The target is a YwqK family antitoxin from a toxin-antitoxin system of Verrucomicrobiota.

Target sequence: MGLLFSGCDEGVEEGSPRNNQAANDWNGTLAEKEEIFIENLEGNVTVLRIRDGNKPFTGKVTIHGSNGEQRVFRYREGKKHGLCTIRDTAGARTETNYLHGVEHGLHVQFGRDGKERFRWRYVNGKMTQEKK

Starting nanobody, numbered sequentially along the chain: QVQLQESGGGLVQAGGSLRLSCAAAGRTFTLKTMGWFRQAPGKEREFVGTMNWRNGETYYADSVKGRFIISRDNAKNTVYLQMNSLKPEDTAVYYCAASGDYHIVGSAFDYWGQGTQVTVSS

Co-folded model of the target and the binder:
Amino acid sequence: MGLLFSGCDEGVEEGSPRNNQAANDWNGTLAEKEEIFIENLEGNVTVLRIRDGNKPFTGKVTIHGSNGEQRVFRYREGKKHGLCTIRDTAGARTETNYLHGVEHGLHVQFGRDGKERFRWRYVNGKMTQEKK
Amino acid sequence: QVQLQESGGGLVQAGGSLRLSCAAAGRTFTLKTMGWFRQAPGKEREFVGTMNWRNGETYYADSVKGRFIISRDNAKNTVYLQMNSLKPEDTAVYYCAASGDYHIVGSAFDYWGQGTQVTVSS
Repeated sequence: MGLLFSGCDEGVEEGSPRNNQAANDWNGTLAEKEEIFIENLEGNVTVLRIRDGNKPFTGKVTIHGSNGEQRVFRYREGKKHGLCTIRDTAGARTETNYLHGVEHGLHVQFGRDGKERFRWRYVNGKMTQEKK
Repeated sequence: QVQLQESGGGLVQAGGSLRLSCAAAGRTFTLKTMGWFRQAPGKEREFVGTMNWRNGETYYADSVKGRFIISRDNAKNTVYLQMNSLKPEDTAVYYCAASGDYHIVGSAFDYWGQGTQVTVSS
């Protein structure tokens, strides 16, 4: 059973929402994710499925890079849903919103100084300019 | 689940041009961003430019803007880097990279090629 990254010591929790985050949460490297999951093109959207049993995944996937990068993706029935983030080792980050597997809502990139570099709005996968 | 292979590097005189290719294979439908990076000897790998794979929009580092052009051939799953007005400072190993998410600068890319050497002589 290599699906769960469950060997970590979480520490003591009192009143924490960790139980919600751990219920369907997966953590690992990209190589480990590719061993456990597969992404298929189903219609016009990508669906993340657990290889063993071929069921669509619902939950949070956190990918840890070898040099400290972090990526967080949220899935509902295998489709990206809600906020997905990438944070690099220099502190720059990208935030992309999804609805039912399709980019929908704001896409924002921040530099290492914490300042917003770019902002775009997606409507059903198509980028539009965000007007001030 | 994606493999990248660069080609087109070589020796070129200053002021000259060179076109790099990066062919993607495997589960390429997962890709959202393609990018080019470079690394000169003794220096950290640096960003050159990216292309949004869905809409073709490009973004470039200031040091190459106006000289380098990223383009693609979707039928061949190939991205190109056209390098014009080359300078000795452009000498580096050039890497193709690809990601299953969107980013422009300083990002974690999922897949990397092995690199191709570009040498610009004065």

Every structure and every shift in binding described here comes from computation, not from measurement.

What happens if K32E reverses a charge in the nanobody's CDR1? Predicted binding is reduced. In the starting design, K32 forms a salt bridge with target E103 and a hydrogen bond with target Y98, although it also lies near the like charge of target K80. The mutant cannot be placed reliably, so we can only infer that facing E103 with another acid costs more than any attraction to K80 repays. The starting design remains the parent, the best design so far and the one on which the next mutant is built.

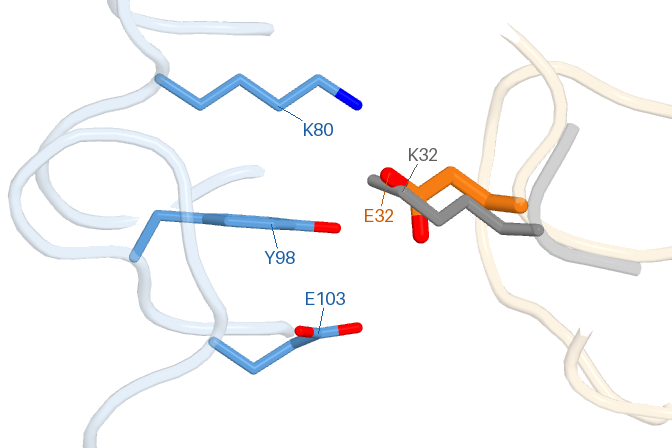
K32E beside target K80, Y98 and E103, with the old side chain in gray, the new one in orange and target residues in blue. The close-ups each come from a single predicted structure, whose polar contacts are dashed; the text follows the consensus of the predictions, so the two can differ.

What about three substitutions together, F29V in CDR1 with G106A and D110S in CDR3? The combination is predicted to be harmful. The parent's F29 rests against target E39, N40 and L41, its G106 grazes target D88, and its D110 touches target L30 while pairing with target R71. Serine cannot keep that salt bridge, which makes it a reasonable suspect, but without a trustworthy model of this complex the blame cannot be divided.

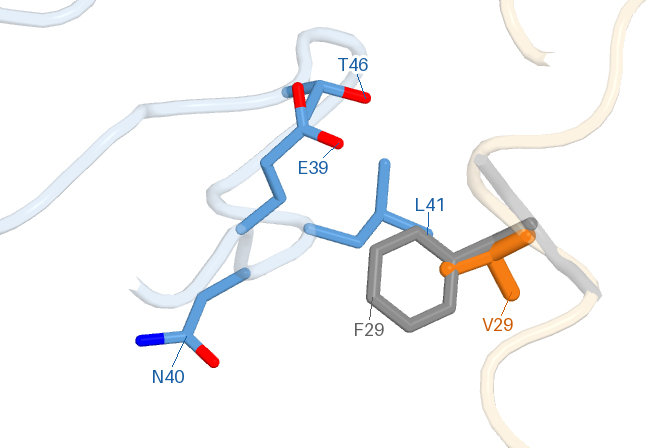
F29V, with the mutant laid onto the parent's pose, near target E39, N40, L41 and T46.

Can an aromatic ring stand in for arginine, as in the CDR1 substitution R27Y? The modelled interface deteriorates. The binder's R27 lies against target I38 and hydrogen bonds to target N40 and the backbone of E39. Where the tyrosine would sit is uncertain, but a rigid ring with one hydroxyl probably cannot reproduce the reach of arginine's flexible chain and its several donors.

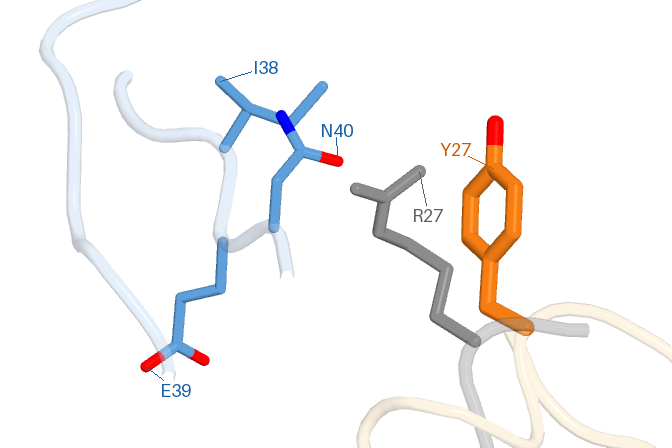
R27Y shown with target I38, E39 and N40.

Suppose the same position takes a small amide instead, R27N? This is also predicted to be damaging, and no dependable binding geometry emerges. Asparagine can donate hydrogen bonds, but it may be too short to reach target E39 and N40 as arginine does. The parent keeps R27.

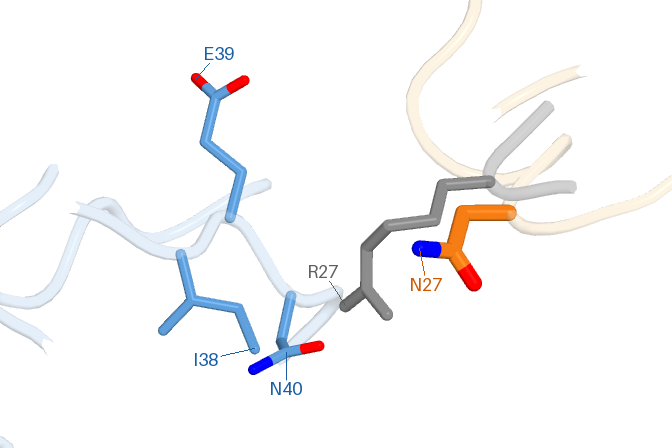
R27N shown with target I38, E39 and N40.

How does K32Q fare, which removes the CDR1 charge but keeps a long polar side chain? Predicted binding is reduced. Glutamine would ease any repulsion from target K80, yet it cannot form a salt bridge with target E103. The mutant's own contacts are unresolved, so the inference is that glutamine offers too little in exchange for what lysine does here.

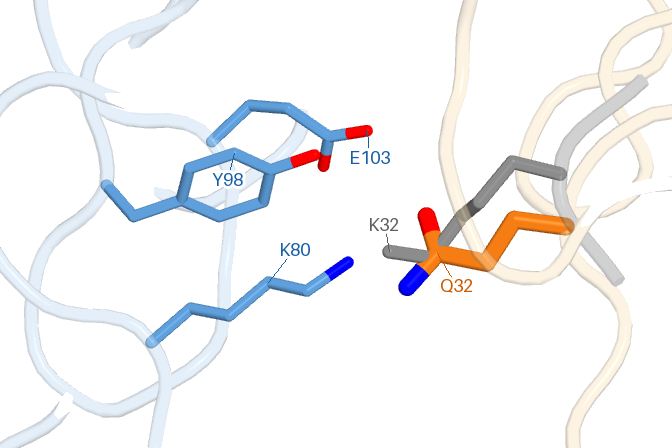
K32Q among target K80, Y98 and E103.

And a short hydroxyl side chain there, K32S? It too is predicted to be harmful, again without a settled pose. Serine is probably unable to span the distance that lysine covers to target Y98 and E103. Taken together, glutamate, glutamine and serine suggest that this position needs a side chain that engages that patch well.

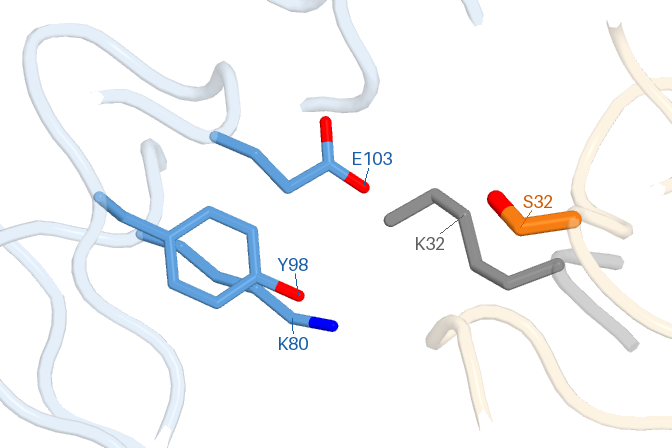
K32S among target K80, Y98 and E103.

What if G106L gives a CDR3 glycine a hydrophobic side chain? The modelled interface deteriorates. The glycine only brushes target D88, and the mutant has no convincing placement, so the contacts do not explain the loss. One possibility is that a greasy side chain is ill suited to a spot beside a carboxylate.

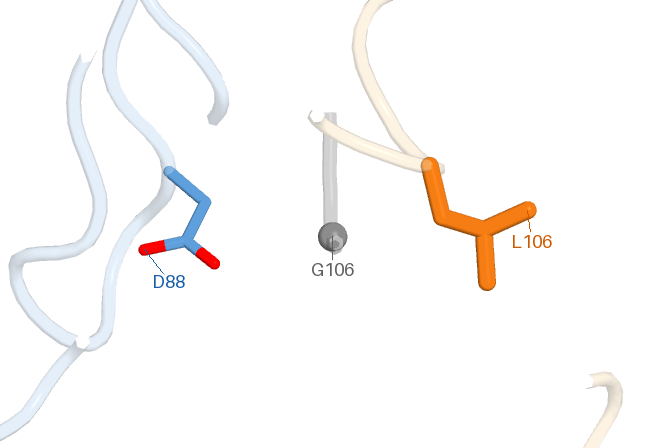
G106L next to target D88.

What comes of combining N55D in CDR2 with Y102W and H103N in CDR3? The set is predicted to be damaging and is dropped. In the parent, Y102 hydrogen bonds to target E103 and lies against target H107, while N55 and H103 make only glancing contact with target M127 and I86, respectively. Tryptophan lacks the tyrosine hydroxyl, but the mutant's arrangement on the target is unclear, and any of the three substitutions could be responsible.

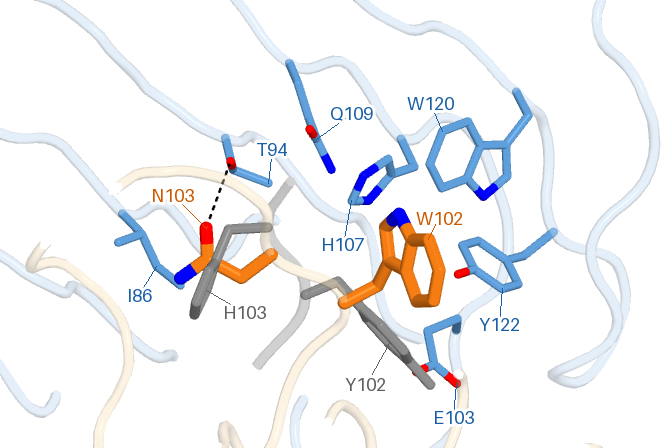
Y102W and H103N with target I86, T94, E103, H107, Q109, W120 and Y122.

What does it do to CDR1 to remove a ring outright, with F29A? Predicted binding is essentially unchanged. Alanine keeps the contact with target L41 and gives up those with E39 and N40. Elsewhere the binder's R27, K32 and Y102 lose hydrogen bonds, while its D101 gains a salt bridge to target K80 and its H103 and V105 gain packing. These shifts may offset one another. The ring seems dispensable, but with nothing gained overall, the parent keeps it.

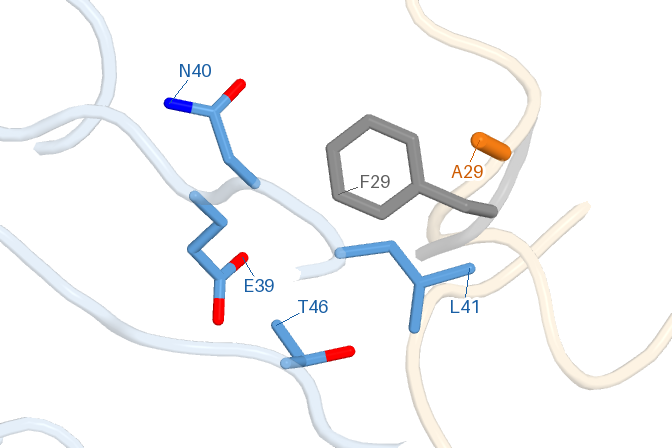
F29A near target E39, N40, L41 and T46.

Now, what of K32H in CDR1 together with Y102W and G106E in CDR3? The modelled interface improves, and this mutant becomes the parent. H32 nestles against target E103 and hydrogen bonds to it, so the acid stays engaged without a lysine close to target K80. W102 gives up the tyrosine's contacts with E103, but hydrogen bonds to target H107 and spreads its larger ring against H107 and W120. E106 has no lasting partner on the target.

The neighbours shift too: the binder's D101 pairs with target K80, its H103 meets target T94 and its E57 meets target M127, while CDR1 loses packing on target I38 and E39. No single substitution can take the credit. Notice that Y102W has now appeared in both a harmful and a helpful set, which shows how little a combination says about any one member.

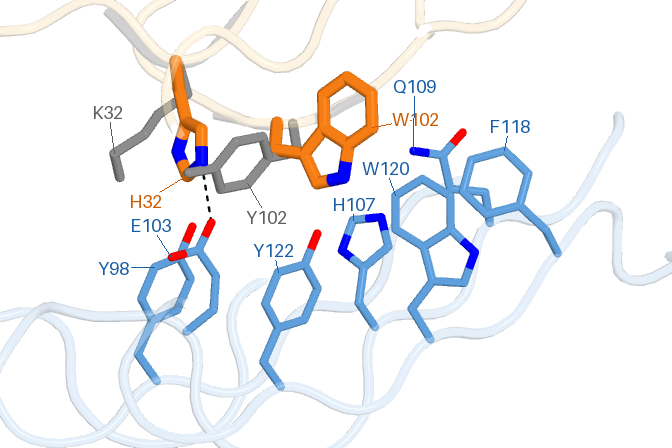
Y102W and K32H with target Y98, E103, H107, Q109, F118, W120 and Y122.

Does lengthening a polar side chain in CDR3, S107Q, make a difference? It is predicted to be tolerated, with no clear gain. Serine touches target E69, and glutamine keeps this contact while reaching target D88 and hydrogen bonding to the backbone of T89. The binder's E57 also picks up a hydrogen bond to target Y122. Why these additions bring no benefit is not evident from the contacts, and the parent stays as it is.

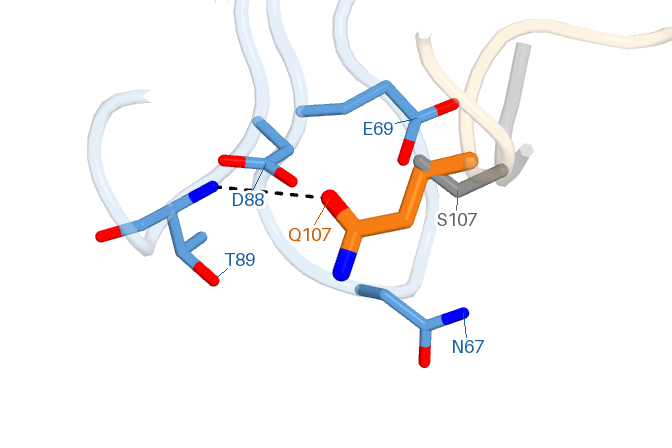
S107Q beside target N67, E69, D88 and T89.

What about adding a single carbon in CDR3, with V105L? Predicted binding is improved, and L105 is carried forward. Valine reaches only target I86, whereas leucine also covers A92 and R93, plausibly burying more of the strand surface. CDR2 gains hydrogen bonds as well, from N52 to target E103, from N55 to the backbone of target G125 and from E57 to target Y122. Some contacts of the binder's H32, W102 and S107 are lost, so the benefit may reflect a resettling of the whole interface as well as local packing.

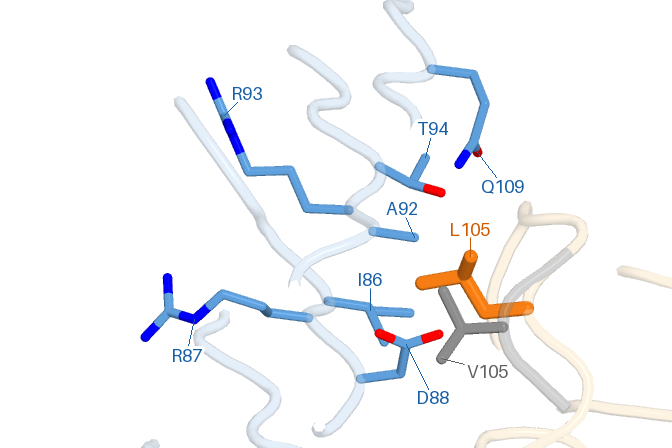
V105L with target I86, R87, D88, A92, R93, T94 and Q109.

What does S107Q do when the parent carries L105? This time it is predicted to be advantageous, and it joins the parent. Here serine offers just a main-chain hydrogen bond to target N67. Glutamine preserves that bond, lies along target N67, E69, D88 and T89, and hydrogen bonds to both the backbone and the side chain of T89. Leucine probably seats the loop so that the amide can be used more fully. A substitution that is neutral in one background can therefore be worth revisiting in another.

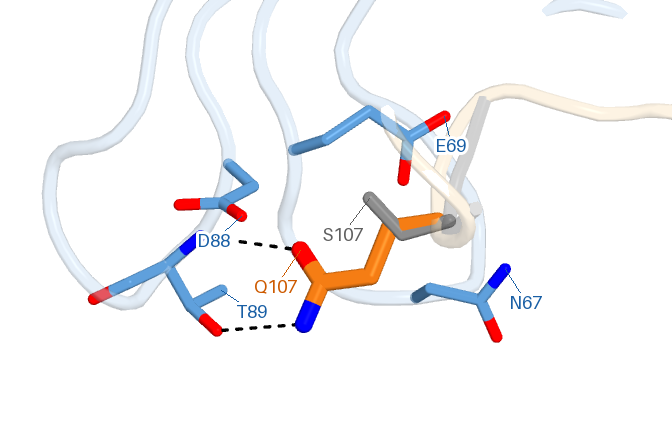
S107Q beside target N67, E69, D88 and T89.

How does the neighbouring CDR3 position respond to an aromatic ring, A108F? The modelled interface deteriorates sharply. Alanine sits just within reach of target E69, R71 and I86, and phenylalanine presses against all of them and R87 besides. Meanwhile the binder's Q107 loses its hold on target N67 and trades packing on D88 for a hydrogen bond. The ring appears to make room for itself by displacing a well-seated neighbour, and alanine stays.

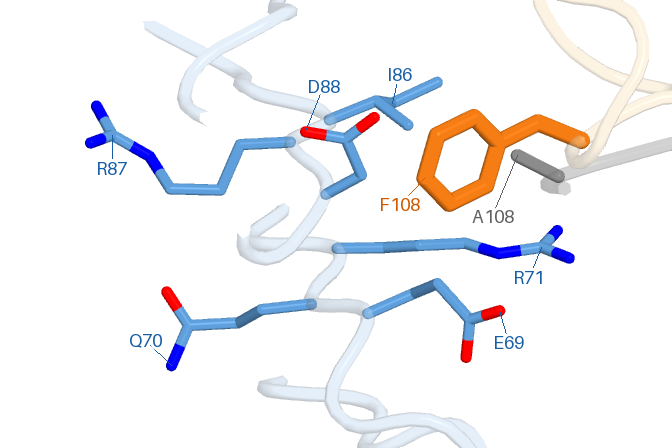
A108F with target E69, Q70, R71, I86, R87 and D88.

What if N52R brings a positive charge from CDR2 toward target E103? It is predicted to be harmful. Asparagine hydrogen bonds to E103, while arginine forms a salt bridge with it and adds a hydrogen bond to the backbone of target G125. These contacts look attractive and do not account for the result. Perhaps confining a long charged side chain and stripping away its water costs more than the new bonds return.

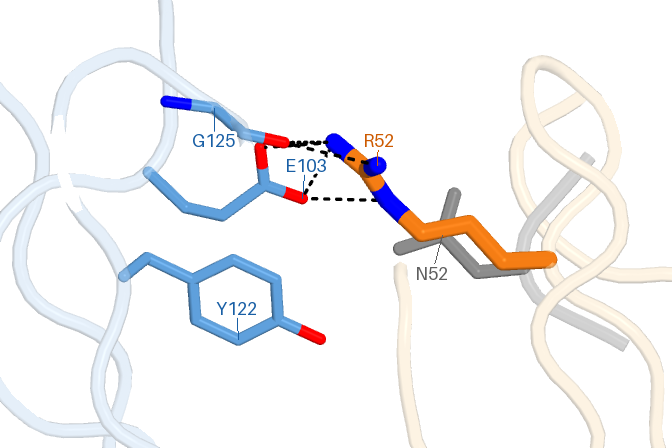
N52R near target E103, Y122 and G125.

And N55D in CDR2, now on its own? Predicted binding stays about the same. Aspartate lacks the amide donor, and the hydrogen bond to the backbone of target G125 disappears, leaving only faint contact with Y122, G125 and M127. That bond seems to contribute little, though the parent retains asparagine.

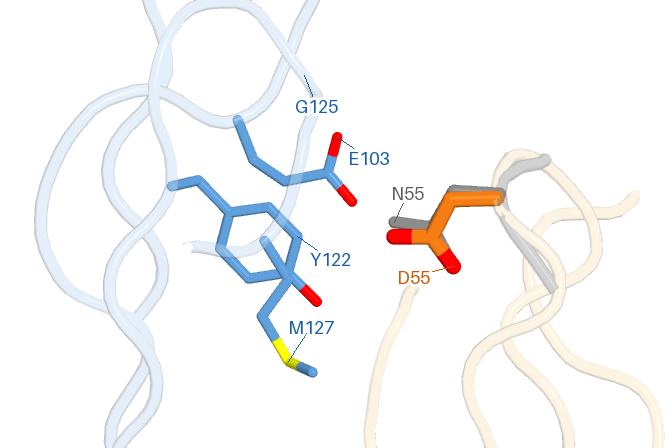
N55D near target E103, Y122, G125 and M127.

What follows from E57N, which shortens and neutralizes a CDR2 side chain? It is predicted to be harmless, but no better than the parent, so it is not adopted. Glutamate hydrogen bonds to target Y122 and the backbone of M127, and also rests against M127. Asparagine keeps only the packing. Such polar bonds may be worth little more than the bonds to water that they replace.

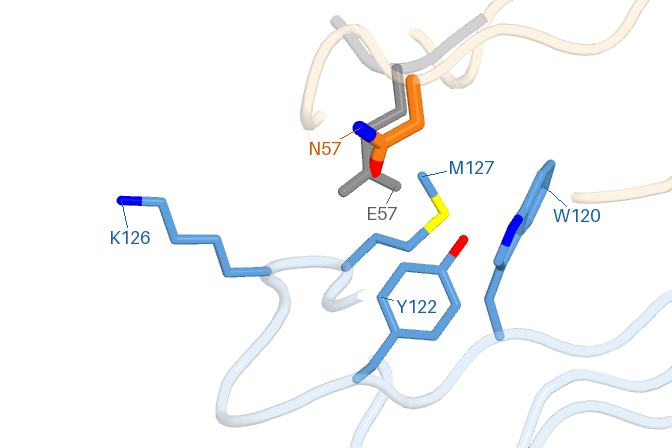
E57N with target W120, Y122, K126 and M127.

How does tryptophan behave in place of the CDR3 alanine, A108W? Predicted binding is greatly reduced. In place of alanine's light contacts, the indole leans on target I86 and R87, while the binder's L105 comes away from target I86 and A92 and its I104 from target Q109. New contacts from the binder's F29 and N52 do not compensate. As with phenylalanine, the likely cause is that a large ring pushes the surrounding loop out of place.

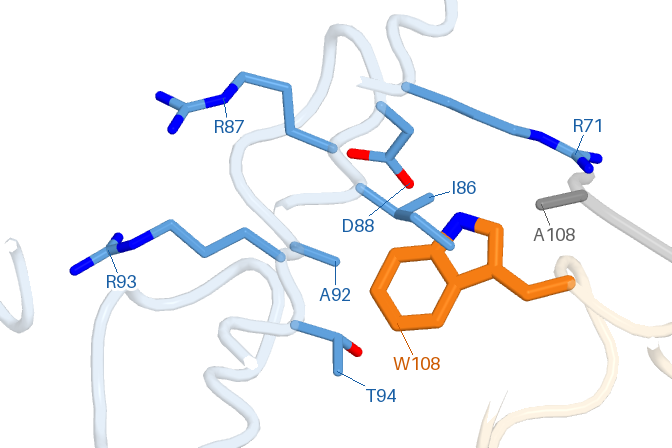
A108W with target R71, I86, R87, D88, A92, R93 and T94.

The best design overall thus carries K32H, Y102W, V105L, G106E and S107Q. Its predicted binding is greatly improved over the start, although the modelled interface is only moderately certain.

Final nanobody: QVQLQESGGGLVQAGGSLRLSCAAAGRTFTLHTMGWFRQAPGKEREFVGTMNWRNGETYYADSVKGRFIISRDNAKNTVYLQMNSLKPEDTAVYYCAASGDWHILEQAFDYWGQGTQVTVSS

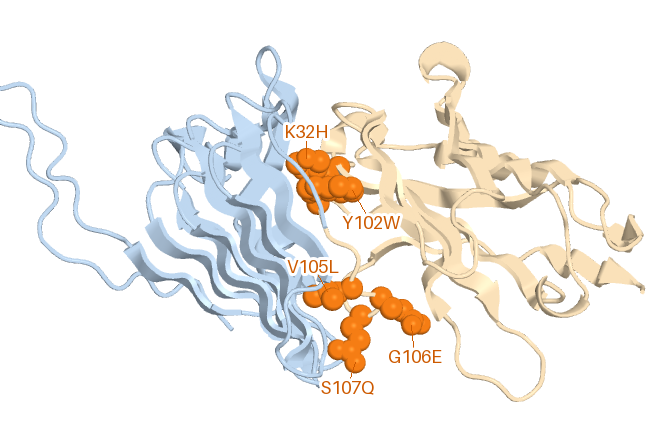
The whole final complex, with the target in pale blue, the binder in pale orange and the side chains that differ from the start as orange spheres.

So what does this target want from a binder? The predictions favor a CDR3 that lays hydrophobic side chains across the target's strands: leucine at 105 against target I86, A92 and R93, and, less directly tested, isoleucine at 104 against target Q109 and F118 and tryptophan at 102 against target H107 and W120. With L105 present, they favor glutamine at 107 to reach the target loop at T89. The binder's acids D101 and D110 pair with target K80 and R71, though neither is tested alone.

Around target E103, the predictions favor well-fitted hydrogen-bonding partners: asparagine rather than arginine at binder position 52, and lysine or histidine at 32, the latter seen only alongside W102 and E106. They also favor keeping the binder's R27 for target E39 and N40, while binder positions 29, 55 and 57 each tolerate a substitution that sheds contacts. What they disfavor in the binder is glutamate, glutamine or serine at 32, tyrosine or asparagine at 27, leucine at 106 and, above all, a large aromatic at 108, where a small side chain appears to let the rest of CDR3 stay seated.